User: A tyrosine sits on a loop of this bacterial acetyltransferase, in the site where a 68-residue minibinder is modelled. How does the binder meet it?

Target: MNDLTCTIPVLETERLILSAHRKTDHKDVAALWADRTVTHYIMAGQRSTSRDSWMRMLSYLGLWPLLGYGYWAVRDKRTGRYMGDIGFADFYRELDTDISQYPEAGWVFAPWAQGQGYAGEALDAILSWLKNVRGINECVCIISPDNQPSVNLAERHGFRQKEILGMDYKSVILYHLTID

Starting binder: RKFTPEEREHIEALNLLSDLVNRLDAADDDDRAFYEAAIDAVLEHLERNAKKYGPSALRVVRRYRRRR

The predicted pose of the binder on its target:
């Protein structure tokens, strides 16, 4: 699967286009990851620099040829406006349990895009793609216990709590999903 | 999502451990022994309660001890 010429798929939903990150997304990705409310639950509140966000975009693109899955930029179908990132990765986390056998789902959405069902719509699309195109029917996600919106989103999509773990000793919840 | 009392204890112990490790990493030589002792107490708590917290509690303890 790790074809160096692989094309990152484009997914279309009712309201969204999910497509590859482009160089021109850097400003919007940097703004997203510099937002204190966005980073509150993810980076222990640590905001990303513009360079951190550039490196993040490069890593998102690098997942695809190495893993055969990766991250998409989430865009409003009508306006093209960037609203967040969603996808599957292997981040080589040093956890107290080995999750490397499963794609790790993750999502980050801009504050203006929250509370409108966009994350759920995007998650439905990527889970369907993972199963129907890649033939992979299991994935995990890792969520801070105080990130109630993400906990609710995961649980609504059938993710079930598997374990409480320490990630750099700090508590996180490991969730697992079998995609039906 | 509601956590059980046992889950809350586990979460709180891990978060305390994380905070103490960060404080130790930033500490002057004079303060290191205090933070090391506090960390040891949390690790002992995790070990003592591993049956109700699950195997990840022991894995966290072993991970810390291998690094120190």
């Amino acid at each position: 699967m790790n074809d160096l010429t692989c094309t990152i798929p484009v997914l279309e939903t009712e309201r969204l286009i999910l497509s590859a990150h482009r160089k021109t997304d850097h400003k919007d990705v940097a703004a997203l990851w510099a937002d204190r409310t966005v980073t509150h639950y993810i980076m222990a509140g640590q905001r990303s620099t513009s360079r951190d966000s550039w490196m993040r975009m490069l890593s998102y693109l690098g997942l695809w040829p190495l893993l055969g899955y990766g991250y998409w930029a989430v865009r409003d179908k009508r306006t093209g406006r960037y609203m967040g990132d969603i996808g599957f990765a292997d981040f080589y986390r040093e956890l107290d349990t080995d999750i490397s056998q499963y794609p790790e789902a993750g999502w980050v959405f801009a504050p203006w895009a929250q509370g409108q069902g966009y994350a759920g719509e995007a998650l439905d699309a990527i889970l369907s793609w993972l199963k129907n195109v890649r033939g992979i029917n299991e994935c995990v996600c890792i969520i801070s216990p105080d990130n109630q919106p993400s906990v609710n989103l995961a649980e609504r999509h059938g993710f079930r709590q598997k374990e409480i773990l320490g990630m750099d000793y700090k508590s996180v919840i490991l969730y697992h999903l079998t995609i039906d | 999502r509601k956590f059980t009392p046992e889950e809350r204890e586990h979460i709180e112990a891990l978060n305390l451990l994380s905070d103490l490790v960060n404080r130790l990493d930033a500490a002057d030589d004079d303060d290191r022994a205090f933070y090391e002792a506090a960390i040891d107490a949390v690790l002992e708590h995790l070990e003592r309660n591993a049956k109700k917290y699950g195997p990840s509690a022991l894995r966290v303890v072993r991970r810390y001890r291998r690094r120190r």

Reply: Binder Leu17, Ser18, Val21 and Tyr64, from helices 1 and 3, gather around that residue, the target's Tyr169. Residues numbered above 68 are always the target's. All structures and outcomes here come from prediction, with nothing measured at the bench.

User: What does Arg1Leu/Val60Asn do?

Reply: Predicted binding is much weaker. Arg1, in the binder's opening loop, had a salt bridge with Glu155 and a hydrogen bond to Gln161, which leucine's side chain cannot make. Val60 on helix 3 only grazed the target. The mutant has no reliable placement, so either change could be responsible.

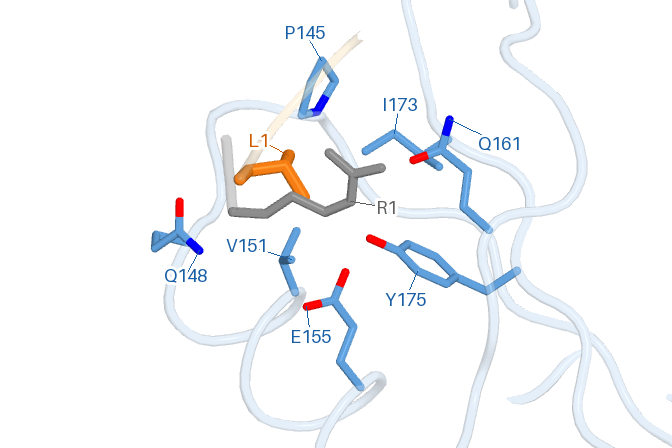
Arg1Leu near target Glu155 and Gln161, with the old side chain gray, the new one orange and target residues blue. Throughout, dashed lines are the polar contacts of just the one model drawn; the description keeps to bonds found in a majority of the models.

User: And Phe3Trp/His10Gln/Arg63Lys?

Reply: It comes out far ahead in the prediction and becomes the best design so far. Trp3 keeps phenylalanine's packing on Pro145 and Ile173, reaches Val151 and adds a hydrogen bond to the Pro145 backbone. Gln10 rests on Ile164 as histidine did, while Lys63 loses the salt bridges to Glu94 and Asp96. The larger ring with its NH donor is a plausible source of the gain, though it is not isolated.

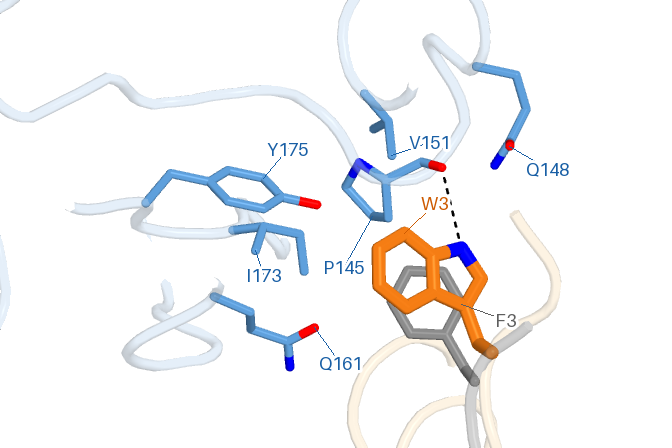
Phe3Trp beside target Pro145, Val151 and Ile173.

User: What about Arg1Gly/Glu6Ala/Arg62Glu?

Reply: Predicted affinity falls sharply. Glycine gives up Arg1's contacts with Gln148, Val151, Asn152, Glu155 and Gln161, although binder Lys2 picks up the Glu155 salt bridge. Positions 6 and 62 have no lasting target contact before or after, so any part they play is unexplained.

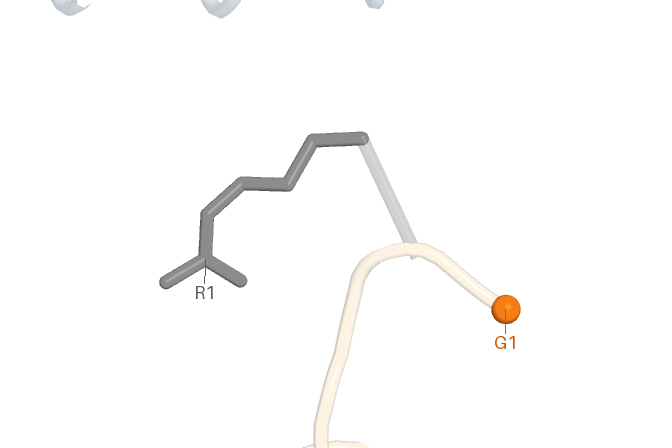
Arg1Gly, with the old binder laid onto the new pose and no target residue near enough to draw.

User: How does Arg1Gly/Asn15Asp fare?

Reply: It underperforms badly in silico, with no dependable pose. Besides removing Arg1's side chain, it puts a charge on helix 1 where Asn15 hydrogen-bonded to Ser171 and its backbone. The two effects cannot be separated here.

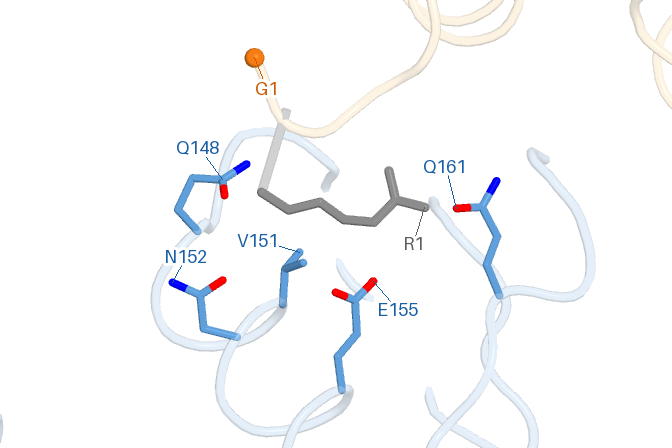
Arg1Gly near target Asn152 and Glu155, with the mutant laid onto the earlier pose.

User: Leu14Phe/Ser56Pro/Arg59Lys?

Reply: This is predicted to impair binding severely, and the binder's position becomes uncertain. Leu14 lay against Ser171, Ser56 hydrogen-bonded to the Ile164 backbone, and Arg59 touched Asp96 and paired with Glu163. Proline lacks serine's hydroxyl and backbone NH, while lysine offers fewer hydrogen bonds than arginine, so the trouble may lie in helix 3.

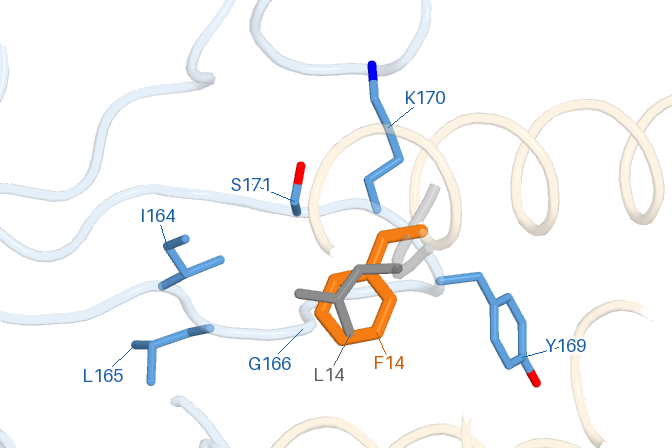
Leu14Phe near target Ile164, Gly166 and Ser171.

User: What happens with Trp3Tyr/Leu14Gly/Arg67Glu?

Reply: Predicted binding is weaker. Tyr3 keeps the Pro145 contacts but loses Val151 and Ile173, and Gly14 only brushes the target. Glu67 hydrogen-bonds to Tyr169 but sits near the like-charged Glu94. Thinner packing and repulsion could both contribute.

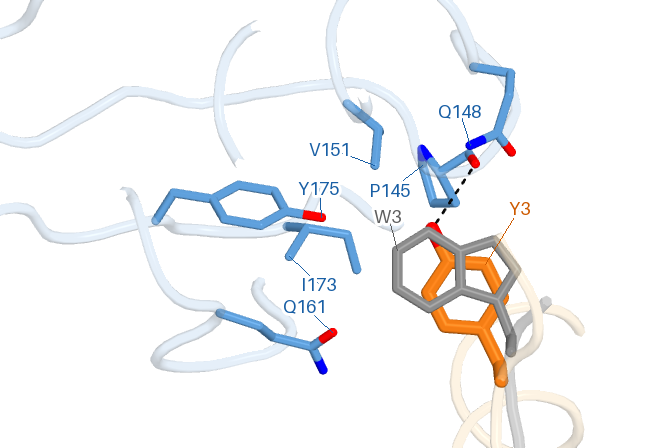
Trp3Tyr beside target Pro145, Val151 and Ile173.

User: And Gln10His/Asn15Asp?

Reply: Predicted affinity is about level, so the best design so far stays. His10 still packs on Ile164 and Asp15 keeps the hydrogen bonds to Ser171, though Trp3 slips off Val151. Both swaps appear tolerated here.

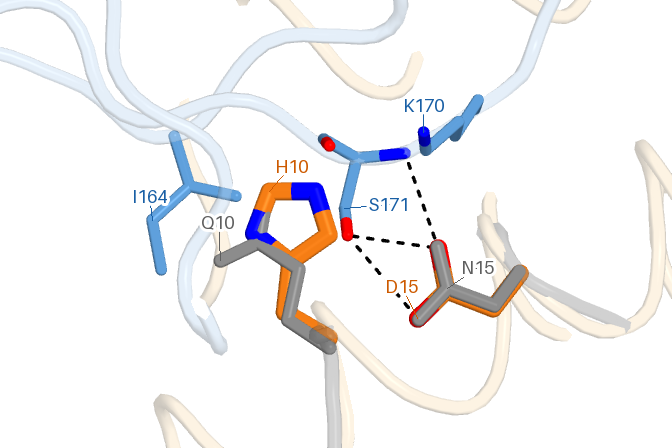
Gln10His/Asn15Asp with target Ile164, Lys170 and Ser171.

User: What of Leu14Val/Leu17Phe/Arg59Asn?

Reply: It comes out far behind in the prediction, without a trustworthy pose. Valine shortens the side chain facing Ser171, phenylalanine adds bulk against Tyr169, and neutral asparagine cannot keep Arg59's salt bridge with Glu163. Any of these might matter.

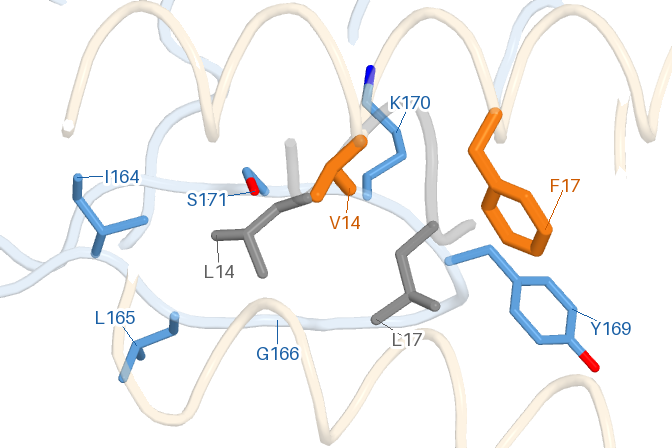
Leu14Val/Leu17Phe near target Tyr169 and Ser171.

User: Arg1His/Ser56Gln?

Reply: Predicted affinity drops steeply, and no clear binding mode emerges. Histidine is shorter than arginine and mostly neutral, a poorer partner for Glu155. Glutamine may be too long for the spot where Ser56 nestled against Glu163 and the Ile164 backbone.

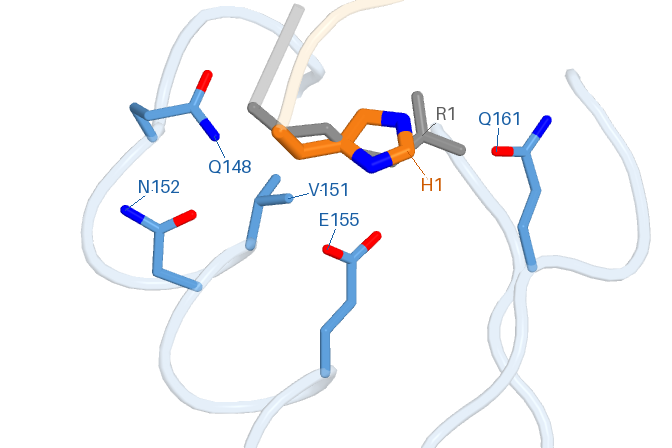
Arg1His near target Glu155 and Gln161.

User: How about Trp3Phe/Asn15Asp?

Reply: The mutant heavily underperforms in silico and finds no settled position. Phenylalanine lacks the ring NH that can bond to the Pro145 backbone. Since Asp15 was tolerated alongside His10, losing tryptophan is the likelier cause.

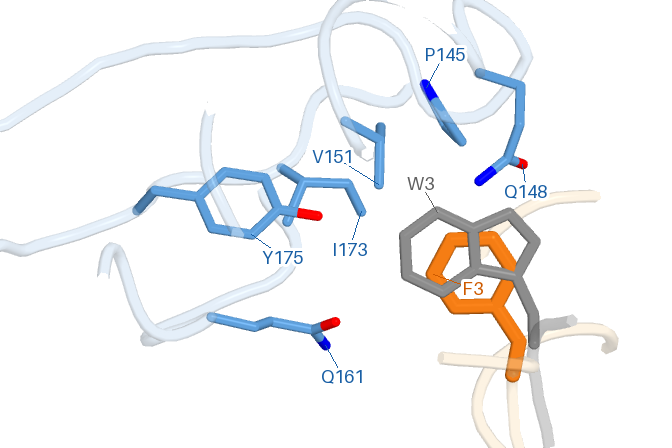
Trp3Phe beside target Pro145 and Ile173.

User: And Glu7Met/Arg59Lys/Lys63Arg?

Reply: Predicted binding is far weaker, with the pose unresolved. Methionine gives up Glu7's polar group, which bonded to Gln161, and Arg59 is again replaced beside Asp96 and Glu163. Position 63, which bonded to the Glu94 backbone, returns to its starting residue. Every mutant lacking Arg59 has fared poorly, but always with other changes.

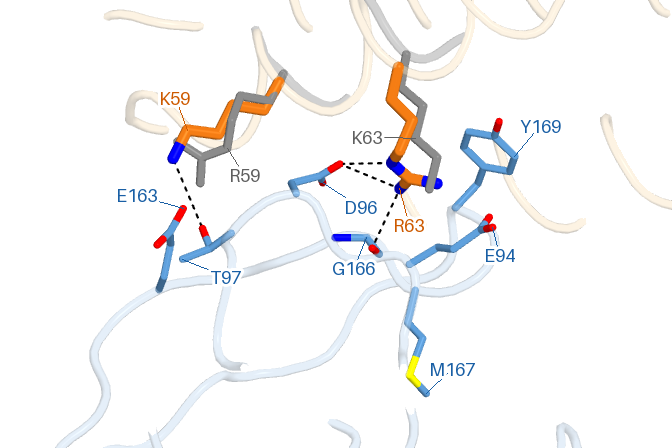
Arg59Lys/Lys63Arg near target Glu94, Asp96 and Glu163.

User: What does Arg1Gly/Asn15Asp/Phe34Glu do?

Reply: It is predicted to improve binding, and is now the best design so far. Gly1 only skims the target and Trp3 loses Val151, but Asp15 keeps the Ser171 hydrogen bonds and gains packing and a salt bridge with Lys170. Arg1 is therefore dispensable here. Only Phe34Glu separates this from the much poorer Arg1Gly/Asn15Asp, yet position 34, on helix 2, makes no lasting target contact, so the contacts do not explain its effect.

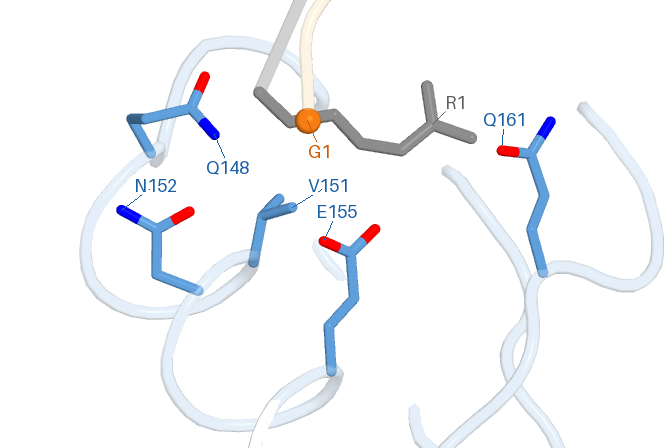
Arg1Gly near target Gln148, Asn152 and Glu155.

User: Leu14Phe/Ala38Gln?

Reply: Predicted affinity rises, making this the best design so far. Leucine touched Gly166 and Ser171, and phenylalanine spreads onto Ile164 and Leu165 as well. Binder Ser56 and Val60 also gain packing on Leu165 and Gly166. A flat ring probably suits the room over glycine, which suggests that the earlier Phe14 mutant suffered from its other mutations or its background. Gln38 stays off the target, but a contribution from it is not excluded.

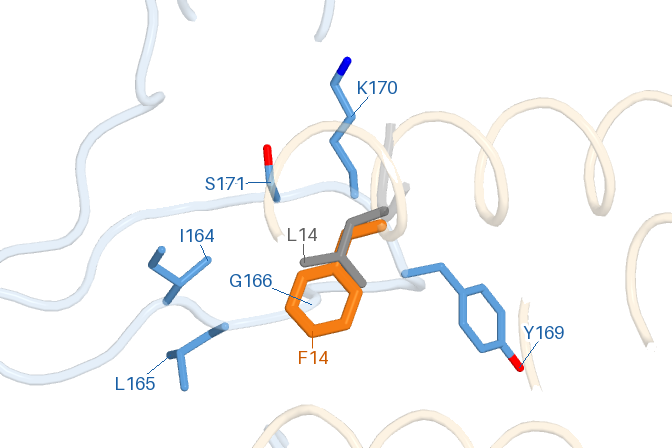
Leu14Phe against target Ile164, Leu165, Gly166 and Ser171.

User: What about Phe14Leu/Asp15Tyr/Tyr64Arg?

Reply: It falls far behind in the prediction and cannot be placed with confidence. Leucine withdraws the broad ring, tyrosine removes the charge that paired with Lys170, and arginine replaces an aromatic partner of Tyr169. The blame may be shared.

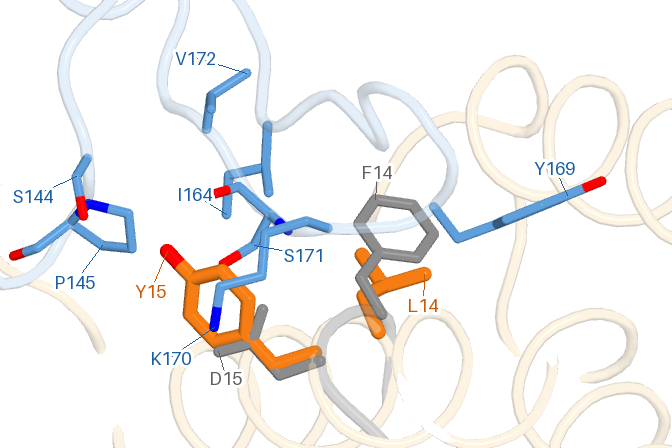
Phe14Leu/Asp15Tyr near target Ile164, Lys170 and Ser171, with the mutant laid onto the earlier pose.

User: And Glu7Gln/Leu17Arg/Lys63Ser?

Reply: This is predicted to impair binding greatly. Gln7 preserves the contacts with Gln161 and Ile164. Arg17 trades packing on Tyr169 for a salt bridge with Asp168, while Ser63 loses lysine's contacts with both. Binder Arg67 also pairs with Asp168, but Asp15 parts from Lys170. The new salt bridges apparently do not make up for what is lost.

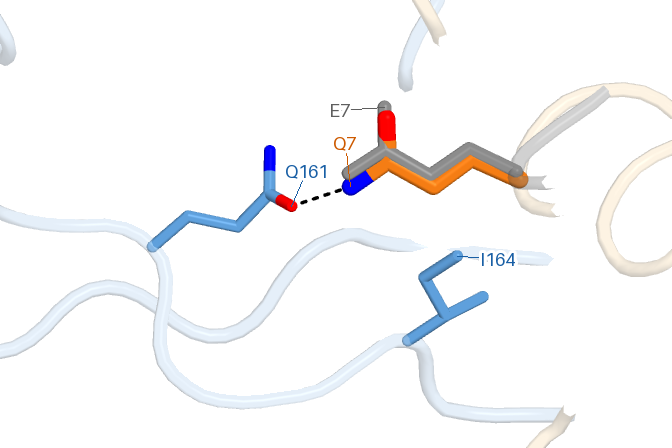
Glu7Gln beside target Gln161 and Ile164.

User: Which design is best overall, and what does this target want?

Reply: The one reached with Leu14Phe/Ala38Gln, which also carries Phe3Trp/His10Gln/Arg63Lys and Arg1Gly/Asn15Asp/Phe34Glu. Its modelled interface is confident, and its predicted binding is much stronger than the starting binder's.

Final binder: GKWTPEEREQIEAFDLLSDLVNRLDAADDDDRAEYEAQIDAVLEHLERNAKKYGPSALRVVRKYRRRR

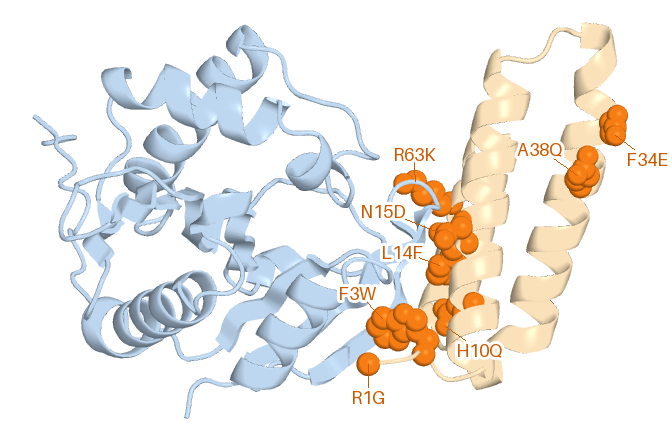
The final complex, target pale blue and binder pale orange, with side chains that differ from the start as orange spheres.

The predictions favor aromatic rings at two binder positions: tryptophan at 3, against Pro145 and Ile173, and phenylalanine at 14, over Ile164 to Gly166. Ile11 packs between them, and Leu17, Val21, Val60 and Tyr64 give Tyr169 a largely nonpolar surround. The favored polar partners are Glu7 for Gln161, Asp15 for Lys170 and Ser171, a small Ser56 by the Ile164 backbone, Arg59 for Glu163 and Lys63 for Asp168. Glu34 is favored too, for no evident reason.

The predictions argue against smaller rings at 3, very small residues at 14, proline or bulk at 56, replacing Arg59, and trading packing on Tyr169 for charge. Because every mutant combines mutations, these preferences remain inferences.